Biochemist: The surface this nanobody covers on its target, a helicase, is mostly loops, with a few helix and strand residues.

The target sequence, possibly a single domain, is: MHRVSRFFQPLPCSPKPIKHLYLLKCEITGLYKIGSTTGDVRVRINKLYSNSHAFQRSIKTVKVWEGCGFCEYYILQCLEKLRTPHPFYSNGHTEWFKYTSDESSLIRTVESIISSFK

The starting nanobody is: QVQLQESGGGLVQPGGSLRLSCAASGFTFSDNYMYWVRQAPEKGLEWVSTIIPGTDTTYYKDSVKGRFTVSRDNAKNTLYLQMNSLKPEDAAQYYCATVYVDSGKVRYYRGQGTQVTVSS

Co-folded model of the target and the binder:
């Protein structure tokens, strides 16, 4: 039998970290990545790809949706069929995706998915 | 079916030049990113150069910038890599490659490669 704790109080100075959703483009491949972070997106990129400065420099932040990081998993599921390993930097187990329309169409698709959780 | 076939490799002395070609078919060549990648013995696959569709803007790995030139002829569906001032560290199997959405699936295509050997 499960019991619900009735003695829990949220700490006033410890709010849940807000996660931001980001869209990246690798300029040397034309592939995109969706992710989320509580901190600075450039810092996140540098940590993820710390083994290659050339790869880090090829990554452009296309857009950040503040507070929308909760959507990351669902967006990745919606884009699953377009997912591919990066063809050159595969040792990071990082998954990217190929989008066949223009970048603005991709942004609108992501925003439509975000809106569906409102 | 996507086909990529590289040619033009060979043996050259340091400081020499080679021009690689990649004949492409089975996809819309002019609409796709095209890449040159290489693999030396006991090393992983290494990106060398990219040419993007539309503008034909080019990107190069730092160590080859100024020595290598990627280009393409969309009428002939052919990608080129002009390699000048070759160094021993450039010796590798060279591949052309693309990522293409084929029948709703994303696929990575790479040719069989052409060998570049640089020795004195």
């Amino acid at each position: 039998m499960h019991r619900v704790s009735r003695f829990f109080q949220p700490l006033p100075c410890s709010p849940k970290p807000i996660k931001h959703l980001y869209l990246l483009k690798c300029e040397i491949t034309g592939l995109y990545k969706i992710g989320s972070t509580t901190g600075d997106v450039r810092v996140r990129i540098n940590k993820l790809y710390s083994n290659s400065h050339a790869f880090q420099r090829s990554i452009k932040t296309v857009k950040v949706w503040e507070g929308c990081g909760f959507c990351e998993y669902y967006i990745l599921q919606c884009l699953e069929k377009l997912r591919t390993p990066h063809p050159f930097y595969s040792n990071g187990h990082t998954e990217w995706f190929k989008y066949t329309s223009d970048e603005s169409s991709l942004i609108r698709t992501v925003e439509s998915i975000i809106s569906s959780f409102k | 079916q996507v086909q990529l076939q590289e040619s033009g490799g060979g043996l050259v002395q340091p400081g020499g030049s080679l021009r690689l070609s990649c004949a492409a078919s089975g996809f819309t060549f002019s609409d796709n990113y095209m890449y040159w990648v290489r693999q030396a013995p006991e090393k992983g696959l290494e990106w060398v150069s990219t040419i993007i569709p539309g503008t034909d803007t080019t990107y190069y790995k730092d160590s080859v910038k100024g020595r290598f030139t990627v280009s393409r002829d969309n009428a002939k569906n052919t990608l080129y890599l002009q390699m000048n001032s070759l160094k021993p560290e450039d010796a590798a199997q060279y591949y052309c490659a693309t990522v293409y959405v084929d029948s709703g699936k994303v696929r990575y295509y790479r040719g069989q490669g052409t060998q570049v050997t640089v020795s004195s």

Structural biologist: Every structure here, and every gain, loss or tie in binding, is a computational estimate rather than a measurement. Numbering runs sequentially along each chain, without an antibody scheme. Each mutant is compared with the template, the best design so far.

Biochemist: With Y33->F in the binder, is binding tightened or loosened?

Structural biologist: Greatly loosened, by the look of the prediction. In CDR1, Y33 rests against the target's T29 and G30. Phenylalanine keeps the ring and lacks only the hydroxyl, yet the mutant has no reliable binding pose. That suggests the hydroxyl matters, though the contacts don't show why.

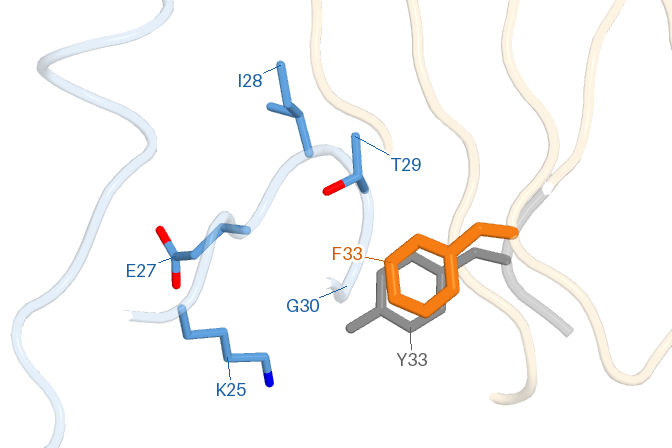
Y33->F near target K25 and E27 to G30, with the old side chain gray, the new one orange and target residues blue. Dashes in these pictures mark polar contacts in a single prediction; the description keeps to bonds found in a majority of the models.

Biochemist: Does binding get worse or better with T50->I/V99->W?

Structural biologist: Much worse, the prediction says. T50 in CDR2 touches target I28 and hydrogen-bonds to its backbone, while V99 in CDR3 lies against target K98. Isoleucine cannot make that side-chain bond, and tryptophan needs far more room than valine. No convincing complex emerges, and either mutation could be responsible.

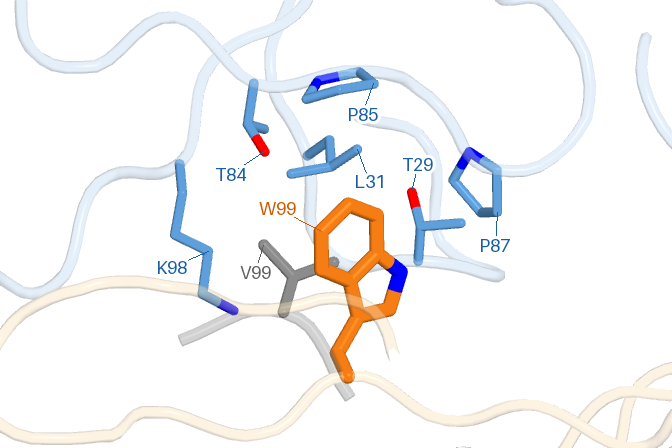
V99->W among target T29, L31, T84, P87 and K98.

Biochemist: Should V101->E bind worse than the template?

Structural biologist: Yes, it is predicted to bind worse. Valine and glutamate at this CDR3 position both contact target K98 and T100. The binder's V99 even gains a contact with target P87 and a backbone hydrogen bond to K98, so the contacts don't explain the decline. Partly burying a charge may cost more than it returns.

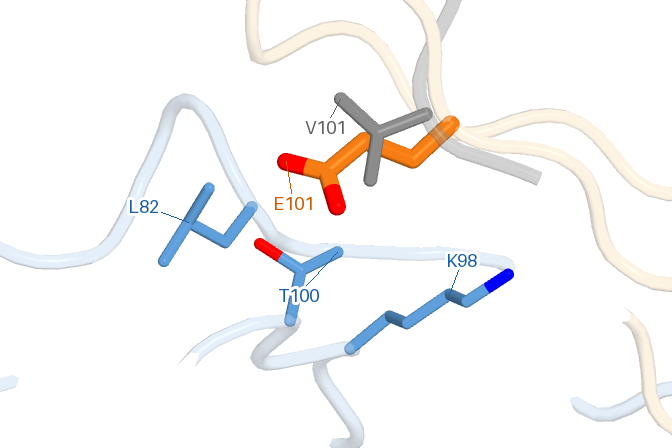
V101->E beside target L82, K98 and T100.

Biochemist: Would you class binding with Y33->L as increased, decreased or unchanged?

Structural biologist: Decreased, by a large computed margin. Leucine is hydrophobic but cannot offer the flat ring or hydroxyl that tyrosine brings to target T29 and G30. The binder can no longer be placed with confidence, so hydrophobicity alone seems insufficient.

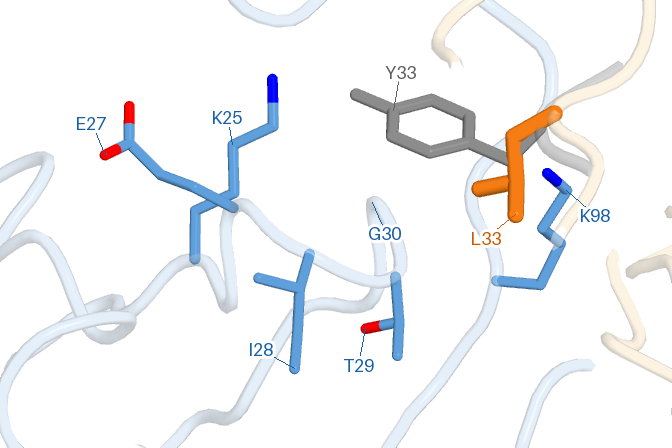
Y33->L overlaid on the template's pose, near target I28, T29, G30 and K98.

Biochemist: Does V106->I tighten or loosen binding?

Structural biologist: It loosens it sharply in the model. V106 in CDR3 nestles among target L82, T84 and K98. Isoleucine adds just one carbon, yet leaves no dependable pose. I infer that this space is too snug for a larger side chain.

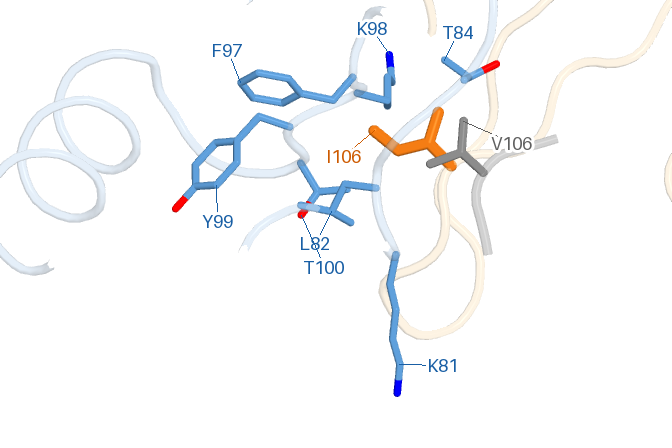
V106->I overlaid on the template's pose, near target K81, L82, T84 and K98.

Biochemist: Is binding worse or better with N32->W?

Structural biologist: Far worse, going by the prediction. N32 in CDR1 only grazes target K98, and with tryptophan the placement of the binder becomes uncertain. A position with little contact may still lack room for a bulky ring.

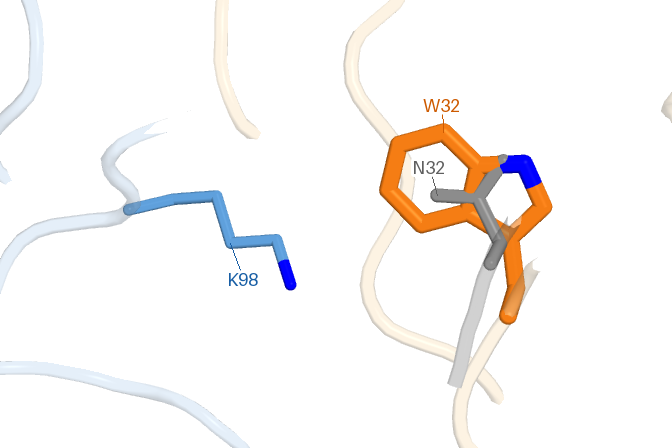
N32->W beside target K98.

Biochemist: Should we expect Y35->D to fall behind the template?

Structural biologist: Yes, far behind in predicted binding. Y35 in CDR1 hydrogen-bonds to the backbone of target T29 and presses against both T29 and F88. Aspartate gives no trustworthy pose. It is probably too short to do either job, and its charge is a poor match for a phenyl ring.

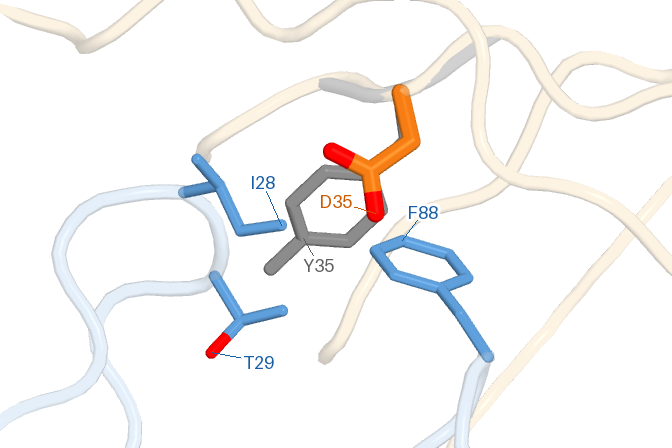
Y35->D overlaid on the template's pose, near target I28, T29 and F88.

Biochemist: Classify binding with Y33->A: increased, decreased or unchanged?

Structural biologist: Heavily decreased in the calculation, with no settled pose. Alanine leaves only a methyl where tyrosine covers target T29 and G30. Taken with phenylalanine and leucine, it suggests that this site needs the whole tyrosine.

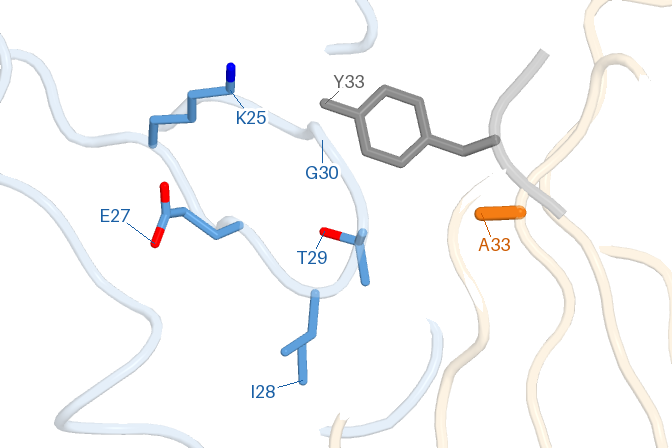
Y33->A near target K25 and E27 to G30.

Biochemist: With Y35->S, is the hold on the target tighter or looser?

Structural biologist: Much looser, as modelled, and no credible complex forms. Serine keeps a hydroxyl, but holds it close to the main chain, probably out of reach of target T29, and has no ring for target F88. Since serine is neutral, charge alone is unlikely to explain the aspartate result.

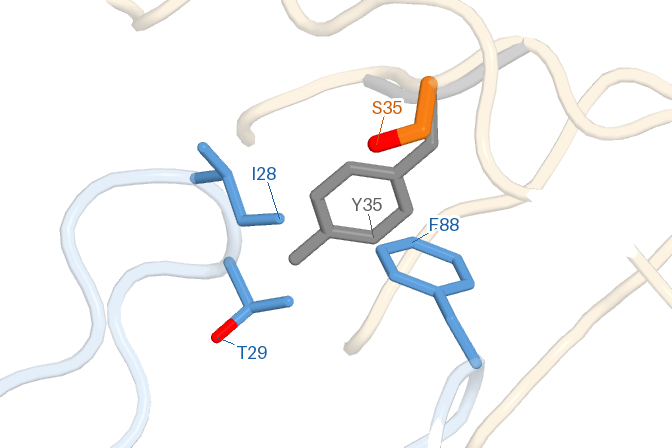
Y35->S overlaid on the template's pose, near target I28, T29 and F88.

Biochemist: Does K105->R/Y108->F make binding worse or better?

Structural biologist: Better, according to the prediction, and this mutant becomes the template. Both positions are in CDR3. Residue 105 only brushes target K81, whether lysine or arginine. Y108 contacts target P87, whereas F108 reaches both P87 and F88. A ring without a hydroxyl may suit that nonpolar patch, but the mutations arrive together, so neither can take the credit.

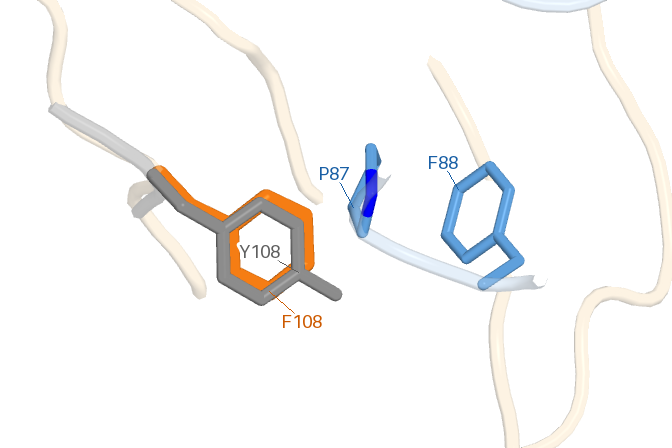
Y108->F beside target P87 and F88.

Biochemist: Should T50->Y bind worse than this new template?

Structural biologist: Yes, far worse is the expectation. Threonine is small enough to sit against target I28 while bonding to its backbone. Tyrosine carries its hydroxyl much farther out, on a ring that probably crowds the loop, and no reliable pose remains.

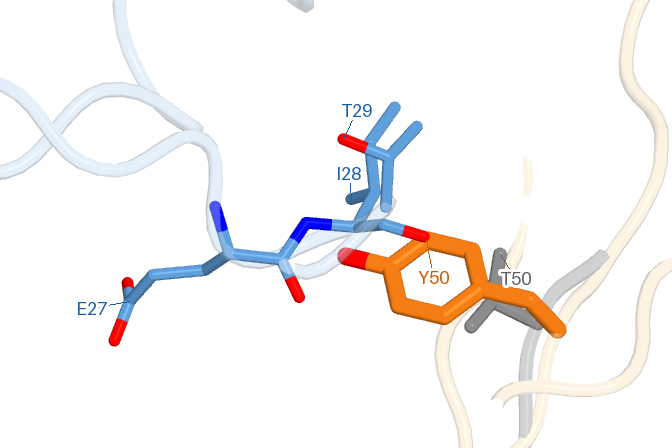
T50->Y overlaid on the template's pose, near target E27, I28 and T29.

Biochemist: Is binding increased, decreased or unchanged by N32->E?

Structural biologist: Increased, in the model. Where asparagine hardly reaches target K98, the longer, negatively charged glutamate forms a salt bridge with it. The backbone of binder V99 also gains a hydrogen bond to K98. Charge pairing plausibly supplies what tryptophan's bulk cannot, and E32 joins the template.

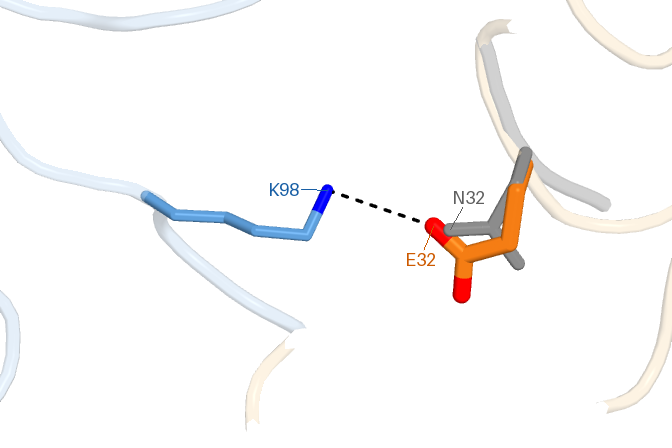
N32->E beside target K98.

Biochemist: With T55->G, is binding tightened or loosened?

Structural biologist: Tightened, by the computed estimate, so G55 is carried forward too. Neither residue at this CDR2 position keeps a steady contact with the target, so the contacts offer no explanation. Glycine might let the loop turn more comfortably, but that is conjecture.

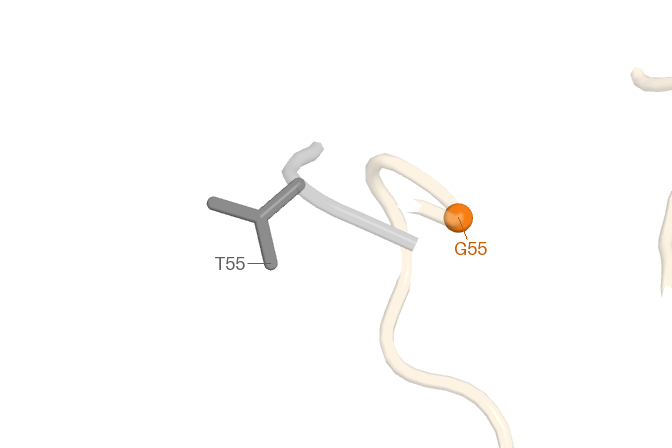
T55->G with the old binder overlaid on the new pose and no target residue close enough to draw.

Biochemist: Does binding get worse or better with F29->I/F108->Y?

Structural biologist: Worse, the model suggests. Binder position 29, in CDR1, has no lasting target contact with either side chain. Restoring tyrosine at 108 keeps the contact with target P87 but loses F88. That fits a preference for phenylalanine, although F29->I could also disturb the shape of CDR1. The template keeps both phenylalanines.

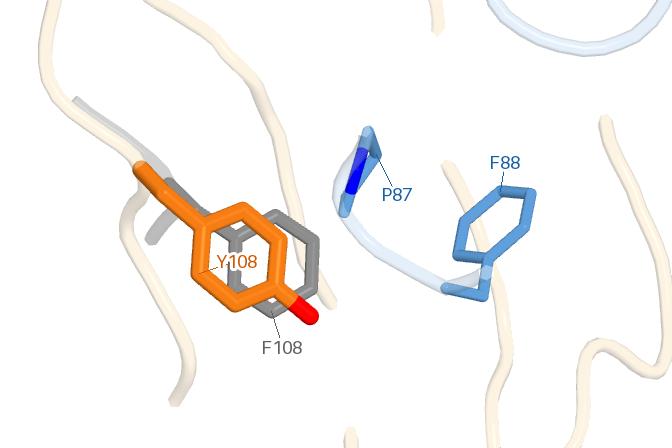
F108->Y beside target P87 and F88.

Biochemist: Should V101->I bind worse than the template?

Structural biologist: No, its predicted binding is about the same. Valine and isoleucine both lean on target K98, and the extra carbon finds no new partner. This position seems more accommodating than 106, but with nothing gained, valine stays.

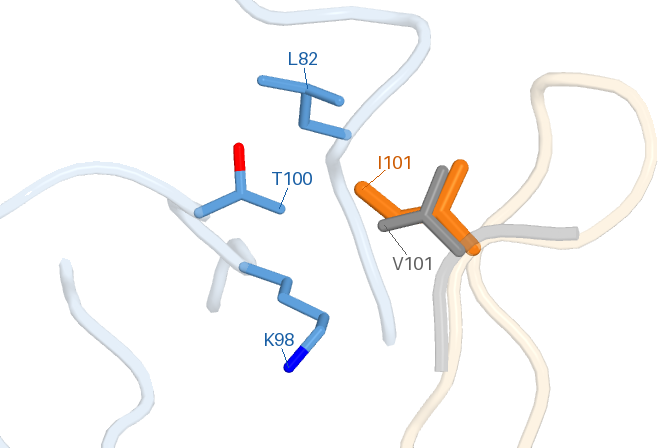
V101->I near target L82, K98 and T100.

Biochemist: How would you classify binding with Y59->W: increased, decreased or unchanged?

Structural biologist: Decreased, and the computed drop is large. Y59 in CDR2 lies against target E27 and I28, and tryptophan touches the same two residues, so the contacts leave the loss unexplained. The larger ring system may fit that loop less well.

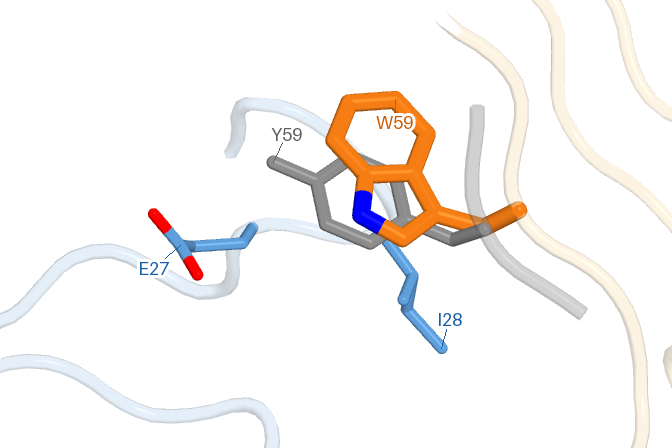
Y59->W beside target E27 and I28.

Biochemist: Does T50->I on its own tighten or loosen binding?

Structural biologist: It is predicted to loosen it severely, leaving no well-defined pose. Isoleucine branches like threonine, but is larger and has no hydroxyl for the backbone of target I28. This mutation could therefore account for the T50->I/V99->W result, though the template differs and the effect of V99->W alone is unknown.

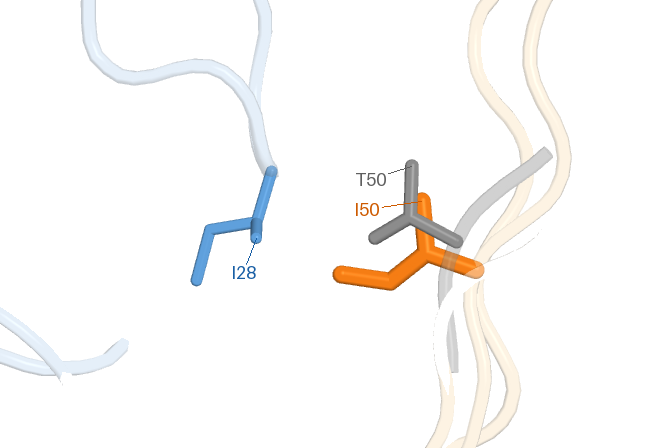
T50->I beside target I28.

Biochemist: Is binding worse or better with Y35->M/V106->T?

Structural biologist: Worse, as calculated. M35 still touches target T29 and F88 but loses the hydrogen bond to T29. T106 stays against target T84 and K98, gives up packing with L82, and hydrogen-bonds to the backbones of L82 and K98. Nearby, binder V101 picks up target L82, while binder V99 gains target L31 and loses its backbone bond to K98. The losses apparently outweigh the new bonds, but I can't divide the effect between the two mutations.

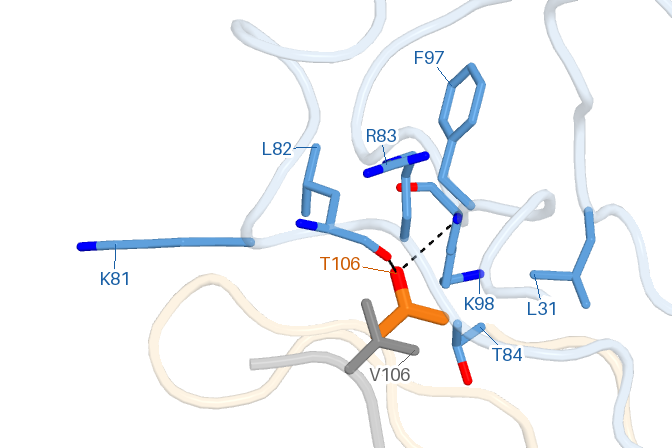
V106->T among target L31, L82, T84 and K98.

Biochemist: Should T50->K bind worse than the template?

Structural biologist: Yes, much worse by prediction, with no convincing placement on the target. Lysine puts a long, charged chain where threonine fits against target I28 and bonds to its backbone. Like isoleucine and tyrosine, it probably takes too much room and cannot reproduce that bond.

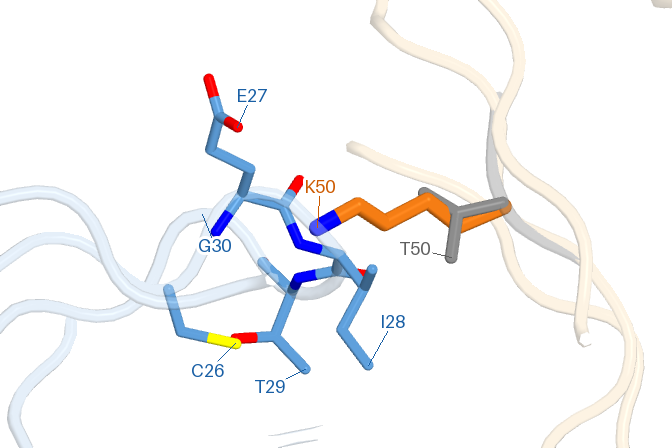
T50->K overlaid on the template's pose, near target C26 to G30.

Biochemist: Which design comes out best overall?

Structural biologist: The one carrying N32->E/T55->G/K105->R/Y108->F. It is predicted to bind far better than the start, and its interface is modelled with confidence.

Its sequence is: QVQLQESGGGLVQPGGSLRLSCAASGFTFSDEYMYWVRQAPEKGLEWVSTIIPGGDTTYYKDSVKGRFTVSRDNAKNTLYLQMNSLKPEDAAQYYCATVYVDSGRVRFYRGQGTQVTVSS

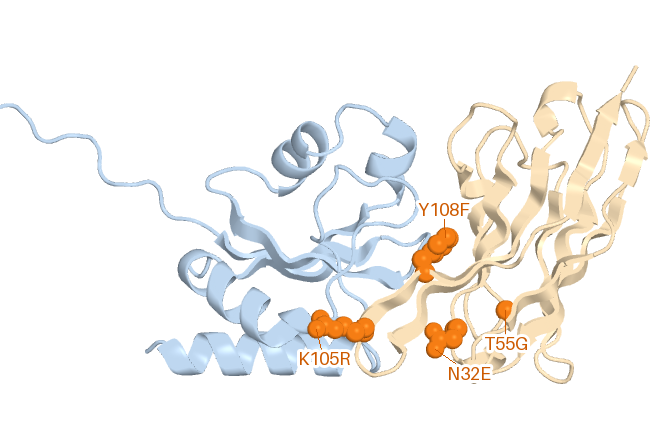
The whole final complex, with the target pale blue, the binder pale orange and side chains that differ from the start as orange spheres.

Biochemist: So what does this target want from a binder?

Structural biologist: Along target E27 to G30, the predictions favor tyrosines at binder positions 33, 35 and 59 and a small threonine at 50, with Y35 and T50 hydrogen-bonding to the target backbone. The binder's framework residues V37 and W47 join Y35 around target F88, and F108 spans target P87 and F88, though its benefit is never isolated.

At target K98, they favor an acidic partner, E32, along with a backbone bond from V99 and compact nonpolar side chains: valine or isoleucine at 101, and valine at 106. Binder D62 makes another salt bridge, with target R57, whose value is untested. Away from the contacts, glycine is favored over threonine at 55.

They argue against trimming the tyrosines at 33 and 35, enlarging 50 or 106, placing tryptophan at 32 or 59, and putting glutamate at 101. On this surface, even removing one hydroxyl or adding one carbon can carry a large predicted cost.